Student: How does a small helical binder hold a surface where greasy side chains lie among charged ones? It has to cover the first kind without leaving the second stranded from water. My target is a bacterial thiol peroxidase.

The target sequence is: MPSVTLKGNPMQLSGPLPEVGHSAPNATLINNDLAPVDLDSFRGKIVVLSVVPSLDTPICDMQTRRFNQEAEKMGERVQVLTISMDLPFAQKRWCGAAGIERVMTLSDYQNAEFGTKYGVLIPALRLLARAVFVVDAKGVIRYVQLVPEIGQEPDYAPVLEAVKGLMQA

The starting 86-residue minibinder is: GEPLDLPPEFYRNLPPELIAKMEEAYDLYDRLVALARREGLSKAEFRREMREIRREMDERARGMPEGEQRYVQNRARAVMLLLDAQ

Predicted structure:
Amino acid sequence: MPSVTLKGNPMQLSGPLPEVGHSAPNATLINNDLAPVDLDSFRGKIVVLSVVPSLDTPICDMQTRRFNQEAEKMGERVQVLTISMDLPFAQKRWCGAAGIERVMTLSDYQNAEFGTKYGVLIPALRLLARAVFVVDAKGVIRYVQLVPEIGQEPDYAPVLEAVKGLMQA
Amino acid sequence: GEPLDLPPEFYRNLPPELIAKMEEAYDLYDRLVALARREGLSKAEFRREMREIRREMDERARGMPEGEQRYVQNRARAVMLLLDAQ
Repeated sequence: MPSVTLKGNPMQLSGPLPEVGHSAPNATLINNDLAPVDLDSFRGKIVVLSVVPSLDTPICDMQTRRFNQEAEKMGERVQVLTISMDLPFAQKRWCGAAGIERVMTLSDYQNAEFGTKYGVLIPALRLLARAVFVVDAKGVIRYVQLVPEIGQEPDYAPVLEAVKGLMQA
Repeated sequence: GEPLDLPPEFYRNLPPELIAKMEEAYDLYDRLVALARREGLSKAEFRREMREIRREMDERARGMPEGEQRYVQNRARAVMLLLDAQ
């Protein structure tokens, strides 16, 4: 099974990540109003799945703010989803405090369905690893980044290039 | 740290009133977020503040049923590990 590190310590993931060219697995997540949201409902848009361990940490905050800023430039063809194991009320409080309007936060807390299907759950912590998936409008994964050390930011440039390439096609 | 496992049905059946109660008791999350954003703290000062927040969370959790208490304590442990790694 794949692993990542937390402060250099190995952490096992729940399974393999889906690969570029595969259909993005559907998962039911919970929004800030405790309503279920299926990932398949975003078909028709370029979707950036911004996976973070917890919004209550500085690196997750920076990742989410960076993608919100970039989404404002990209227009309505792009939807950024920040996915974490935080409870919906914690995500809602974070969104209110941060003034975030373009990024949607979705919680995997209930069944860990996203984390399990995307192979990014860390069962020992019941948190998600840091990762980014770019999914095209037909629901096909076009880019995957798994950040090897949880405490580090993702590399944003290749994510943004993948999105730009899809917008130009 | 300790294993962060609860029965799967606990997570699937997390009642809305417990979520609301945790939200109201969770002004300590606001303190955690504020601590994470503070500048000028030494590593030792940061860890001391996290320990104090954790102690207060554990005290508030003591009034909860055992499953909910374990959930709150397990989440706090996991998040504190993330913060300490950054």

Tutor: It starts by setting its second and fourth helices against target hydrophobes such as Leu87, Phe89 and Leu127, with salt bridges to the target's Lys7, Asp61, Asp86 and Arg93. All structures and binding effects here are computed estimates, untested by experiment. Each variant is compared with the baseline, the best design up to that point.

Student: What happens with Ile19 to Leu, in the binder's second helix?

Tutor: The replacement is predicted to be tolerated, with no real gain, so the baseline stays. Isoleucine touches the target's Phe89, and leucine also reaches its Leu34 and Leu87. However, binder Met22 and Tyr26 lose Phe89, so the packing seems merely redistributed.

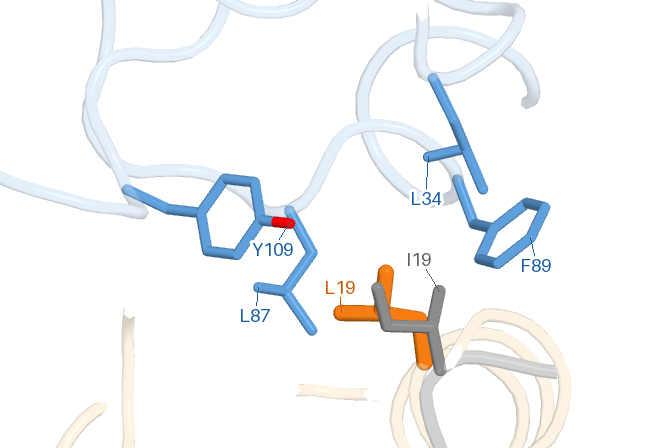
Ile19 to Leu near target Leu34, Leu87 and Phe89, with the old side chain gray, the new one orange and target residues blue. Each close-up shows one of several predicted models, with close polar atoms joined by dashes; the description keeps to bonds found in a majority of the models.

Student: And Asn74 to His, in the fourth helix?

Tutor: That is predicted to be advantageous, and it enters the baseline. Asparagine has no steady target contact, whereas histidine hydrogen-bonds to the backbone of target Ala124 and rests against Leu125. A ring with polar nitrogens plausibly suits a spot where exposed backbone adjoins a hydrophobic side chain.

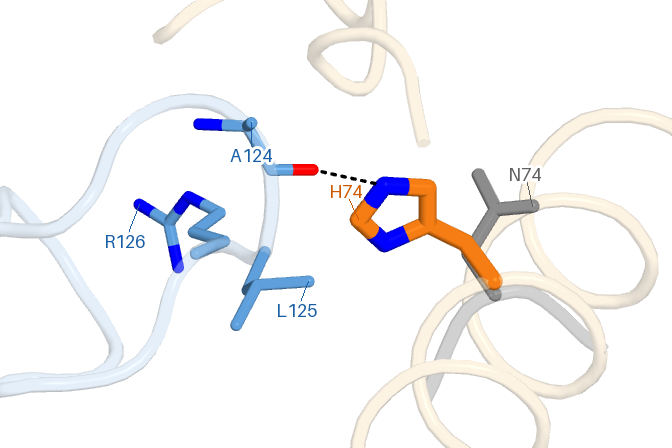
Asn74 to His beside target Ala124, Leu125 and Arg126.

Student: What about Lys21 to Phe, in the second helix?

Tutor: It is predicted to be advantageous and is carried forward. Neither side chain contacts the target steadily. Elsewhere, binder Tyr26 gains contact with target Arg93, while binder Glu23 loses its salt bridge to that arginine. The effect may be indirect, since the contacts offer no clear explanation.

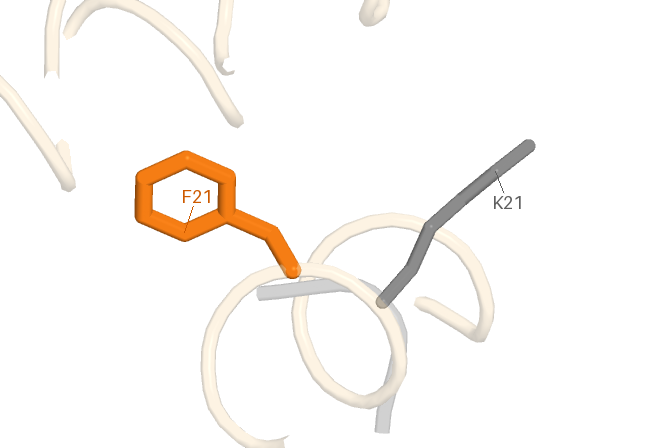
Lys21 to Phe, with no target residue close enough to draw.

Student: Does Leu81 to Ser, in the fourth helix, make a difference?

Tutor: It is predicted to be tolerated, and the baseline is unchanged. Leucine only grazes the target's Leu6 and Leu125, and serine still grazes Leu6. There is apparently little hydrophobic contact to lose here.

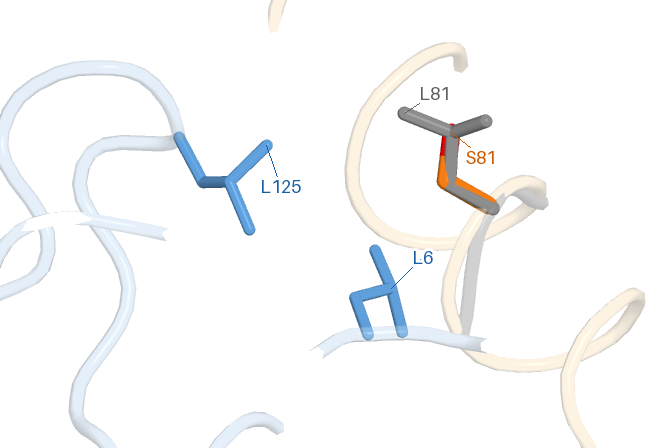
Leu81 to Ser near target Leu6 and Leu125.

Student: And its neighbor, Leu82 to Tyr?

Tutor: This one is predicted to be severely damaging, and we discard it. Leucine nestles against the target's Pro53, Thr57 and Leu127. With tyrosine, the complex has no reliable modeled arrangement, so its contacts cannot be interpreted. The ring and hydroxyl may be too much for a space fitted to leucine.

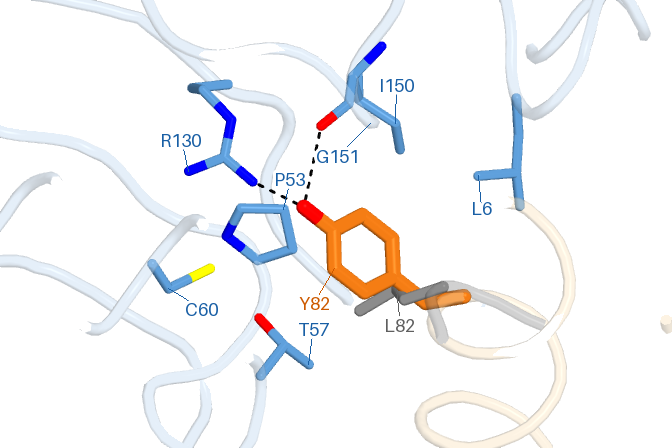
Leu82 to Tyr among target Pro53, Thr57, Cys60 and Arg130.

Student: How does Ala36 to Ser fare in the second helix?

Tutor: It is predicted to be tolerated, though it is not adopted. Both side chains touch the target's Pro58. Serine is only a hydroxyl larger, which probably leaves the local fit intact.

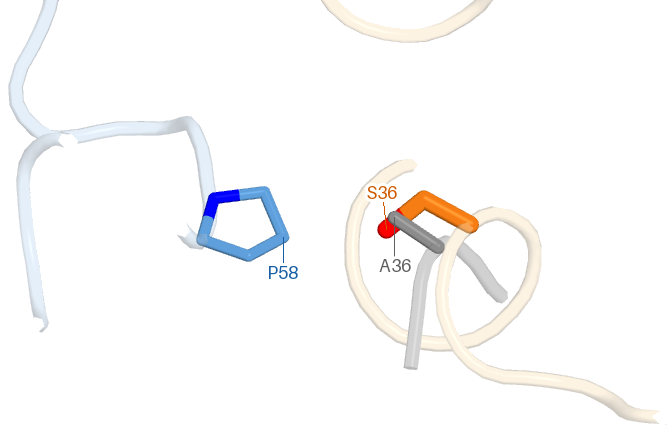
Ala36 to Ser beside target Pro58.

Student: What about Leu82 to Lys?

Tutor: Lysine is predicted to be severely damaging as well, so leucine stays. Again, no trustworthy placement of the binder emerges. Putting a charge where leucine meets the target's Pro53, Thr57 and Leu127 is likely costly. Both replacements add length and polarity, which suggests a need for a compact, nonpolar side chain.

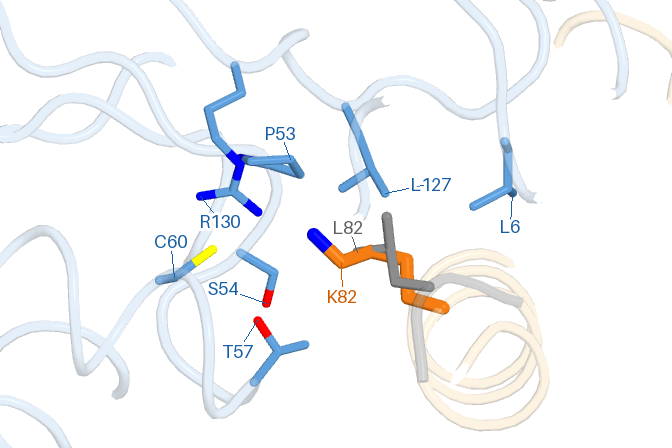
Lys replacing Leu82 near target Pro53, Thr57, Leu127 and Arg130.

Student: What does Ala85 to Met do, near the binder's C terminus?

Tutor: The replacement is predicted to be damaging and is dropped. Methionine keeps alanine's contacts with the target's Leu6 and Lys7 and extends to Ile150 and Gly151. Touching more does not guarantee a better fit, and accommodating the longer chain may strain this end of the helix.

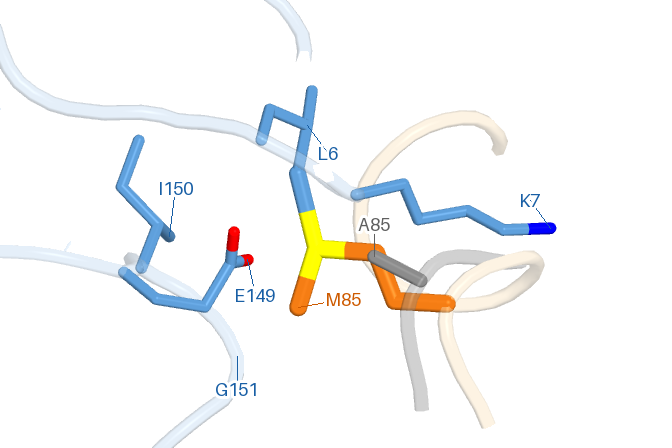
Ala85 to Met near target Leu6, Lys7, Ile150 and Gly151.

Student: And Tyr71 to Phe, in the fourth helix?

Tutor: Removing that hydroxyl is predicted to be damaging, so tyrosine remains. Both rings lie against the target's Leu87, and no hydrogen bond to the target is seen to disappear. The contacts leave this result unexplained.

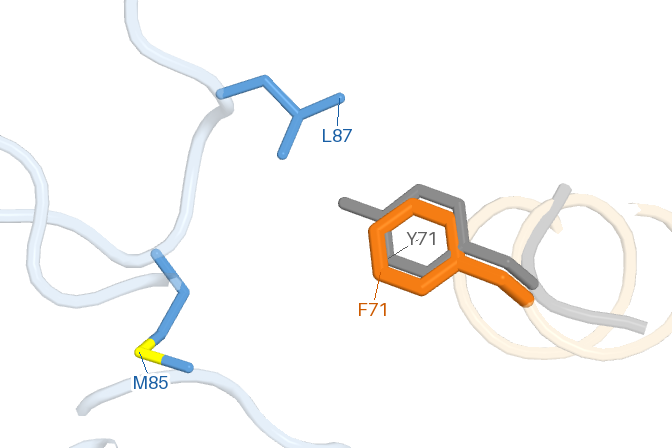
Tyr71 to Phe beside target Met85 and Leu87.

Student: What comes of Leu35 to Arg, in the second helix?

Tutor: It is predicted to be advantageous, giving a new baseline. Neither residue has a steady target partner, but contacts along the helix shift. Binder Tyr26 now touches and hydrogen-bonds to target Asp56, while binder Val33, Ala36 and Arg37 release the target's Asp56, Pro58 and Asp61, respectively. The benefit may come from the helix settling differently.

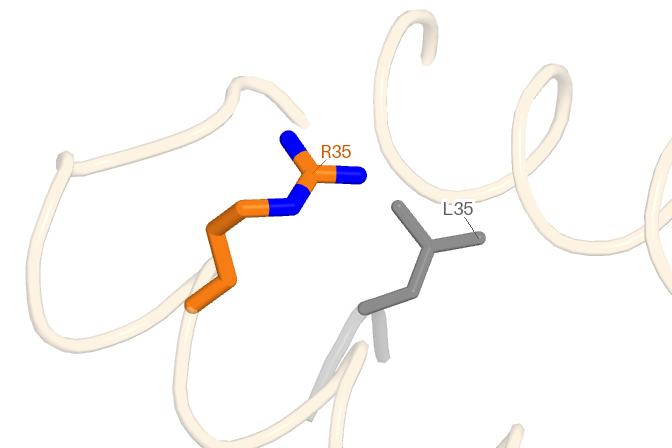
Leu35 to Arg, with the old binder laid onto the new pose and no target residue close enough to draw.

Student: How about Tyr11 to Ile, in the first helix?

Tutor: That is predicted to be damaging, and it is set aside. Tyrosine spans the target's Gln110 and Arg126, while isoleucine retains only Gln110. An aromatic face can lie along an arginine in a way that a short, branched chain cannot, which may account for the loss.

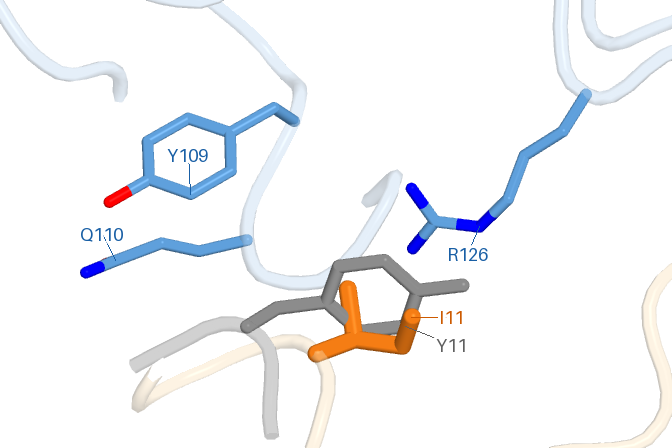
Tyr11 to Ile near target Tyr109, Gln110 and Arg126.

Student: And Val79 to Phe, in the fourth helix?

Tutor: Phenylalanine is predicted to be advantageous and joins the baseline. Valine scarcely reaches the target's Thr57, whereas the ring lies against both Asp56 and Thr57. Binder Tyr26 loses its hydrogen bond to Asp56, but filling space along this target loop seems to outweigh that. Even polar residues offer carbon surfaces for packing.

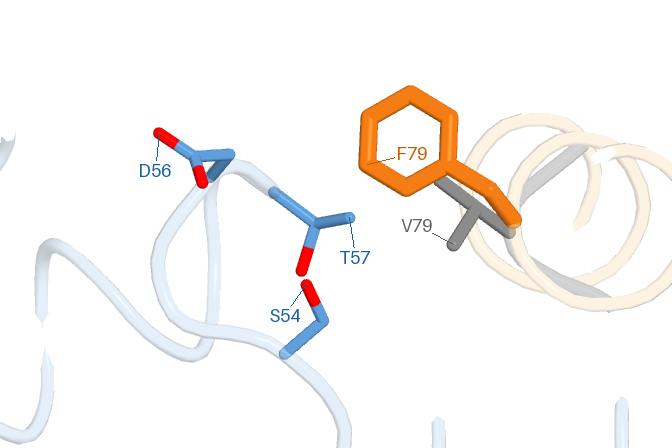
Val79 to Phe beside target Ser54, Asp56 and Thr57.

Student: What does Tyr11 to Ile do on this updated baseline?

Tutor: Once more it is predicted to be damaging, and tyrosine is retained. Isoleucine keeps the target's Tyr109 and Gln110 but loses Arg126. As before, binder Leu4 picks up Arg126 and binder Arg12 gains hydrogen bonding, apparently without compensating. The repeat strengthens the case for tyrosine's reach.

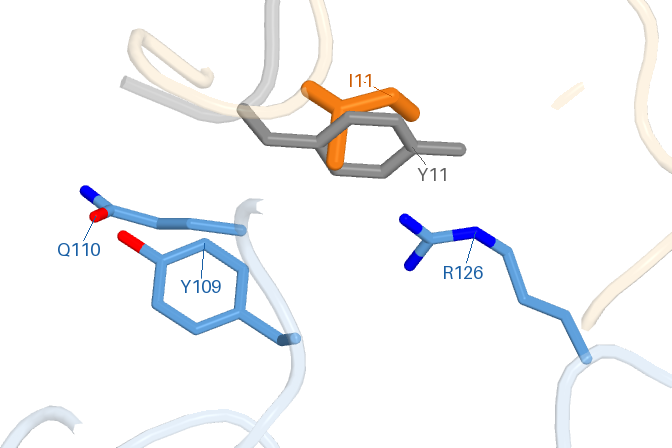
Tyr11 to Ile in the updated binder, near target Tyr109, Gln110 and Arg126.

Student: What about reversing a charge in the second helix, Arg31 to Glu?

Tutor: It is predicted to be tolerated, leaving the baseline as it is. Neither residue holds a target contact, and nothing shifts elsewhere. Charge seems to matter little at this position.

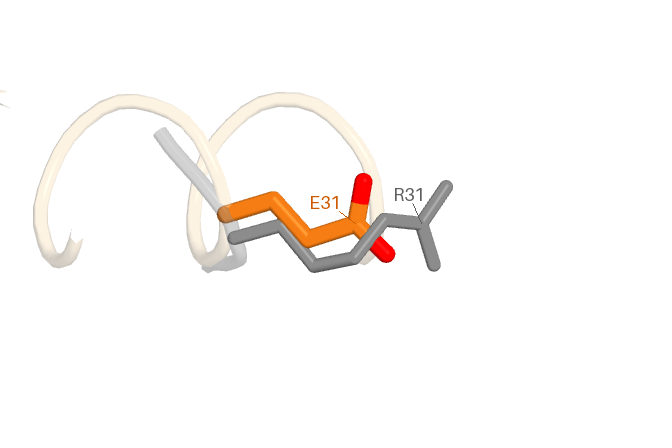
Arg31 to Glu, with no target residue near enough to show.

Student: And Ala85 to Gly?

Tutor: Glycine is predicted to be damaging, so it is not kept. Alanine's contacts with the target's Leu6 and Lys7 become marginal once the methyl group is gone. Glycine also tends to loosen helices, which could add to the cost.

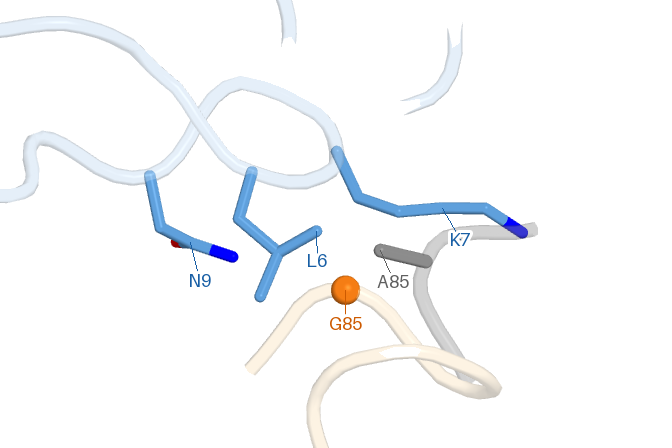
Ala85 to Gly near target Leu6, Lys7 and Asn9, with the old binder laid onto the new pose.

Student: What happens when Ile19 to Leu is combined with Val72 to Trp, in the fourth helix?

Tutor: Together they are predicted to be advantageous, and both are carried forward. Isoleucine here only brushes target Phe89, and leucine brushes Phe89 and Leu87. Neither residue at binder position 72 contacts the target steadily. Binder Tyr29 gains contact with target Asp56, though binder Asp30 also approaches that like charge. These shifts give no clear cause. The leucine was neutral alone in an earlier background and the tryptophan never appears alone, so neither can take the credit.

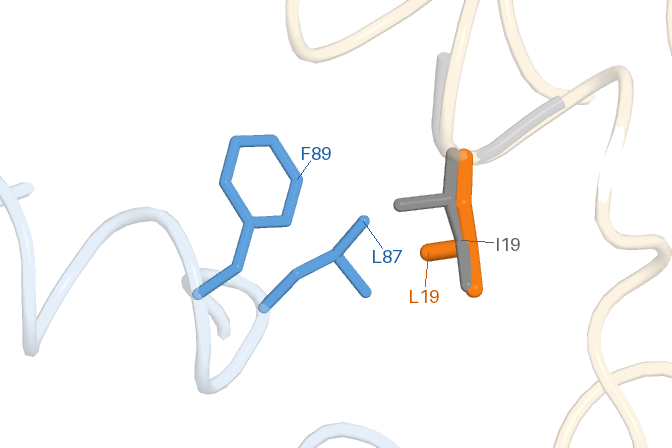
Ile19 to Leu in the double variant, near target Leu87 and Phe89.

Student: What about Asp30 to Gly, in the second helix?

Tutor: The replacement is predicted to be damaging, and aspartate stays. It sits near the target's Asp56, but also lies against Arg93 and forms a salt bridge with it. Glycine hardly reaches either. Losing the bridge, and perhaps some helix stability, probably costs more than relieving the repulsion saves.

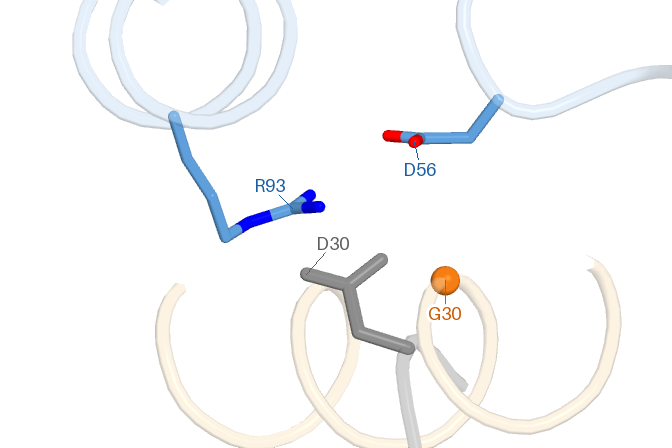
Asp30 to Gly near target Asp56 and Arg93, with the old binder laid onto the new pose.

Student: And Ala85 to His?

Tutor: Histidine is predicted to be severely damaging and is rejected. It keeps the target's Lys7 and reaches Gly151 but loses Leu6, while binder Tyr29 loses its hold on target Asp56. Taken with methionine and glycine, this suggests that the position needs some side chain but accommodates little more than a methyl group.

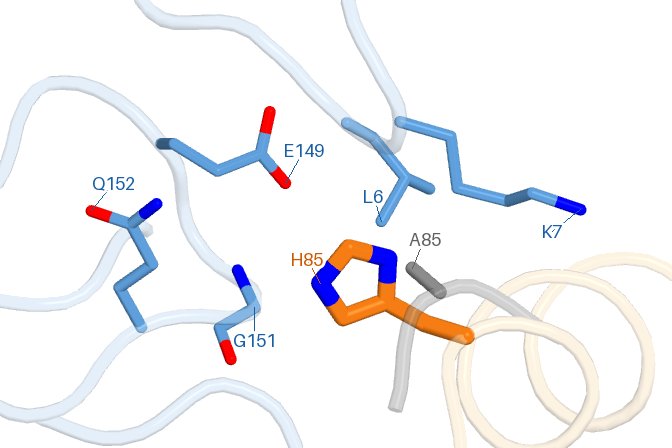
Ala85 to His near target Leu6, Lys7, Glu149 and Gly151.

Student: Which design comes out best overall?

Tutor: It combines Ile19 to Leu, Lys21 to Phe, Leu35 to Arg, Val72 to Trp, Asn74 to His and Val79 to Phe. It is predicted to be far better than the start, and its interface is modeled with confidence.

Its sequence is: GEPLDLPPEFYRNLPPELLAFMEEAYDLYDRLVARARREGLSKAEFRREMREIRREMDERARGMPEGEQRYWQHRARAFMLLLDAQ

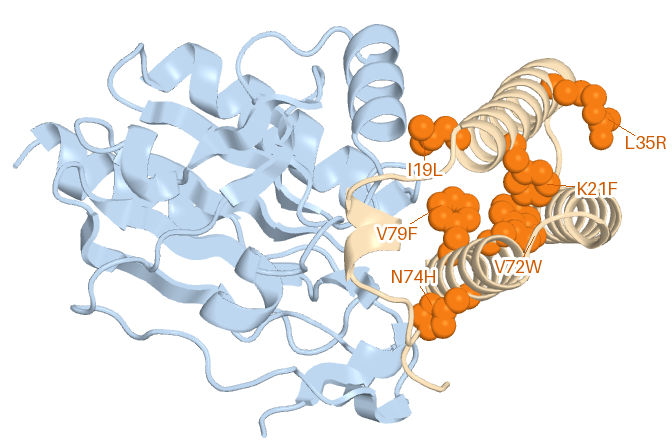
The whole final complex, with the target pale blue, the binder pale orange and the side chains that differ from the start as orange spheres.

Student: So what does this target want from a binder?

Tutor: The predictions favor a closely fitted fourth helix. That means compact, nonpolar Leu82 against the target's Pro53, Ser54 and Thr57, and small Ala85 against its Leu6 and Lys7. They favor aromatic Phe79 along the target's Asp56 and Thr57, His74 bonding to the backbone of its Ala124, and Tyr71 beside its Leu87. Farther out, binder Tyr11 should reach target Arg126, and binder Asp30 should pair with target Arg93.

The final model also has binder Met22, Glu23 and Tyr26 covering target Phe89, and salt bridges from binder Arg75 and Asp84 to target Asp86 and Lys7, though no variant probes those positions. Binder positions 31, 36 and 81 accept the replacements tried, while the gains at 21 and 35 appear indirect.

The predictions argue most strongly against a bulky or charged residue at binder position 82 and histidine at 85. They also disfavor methionine or glycine at 85, glycine at 30, and giving up the tyrosine at 11 or 71.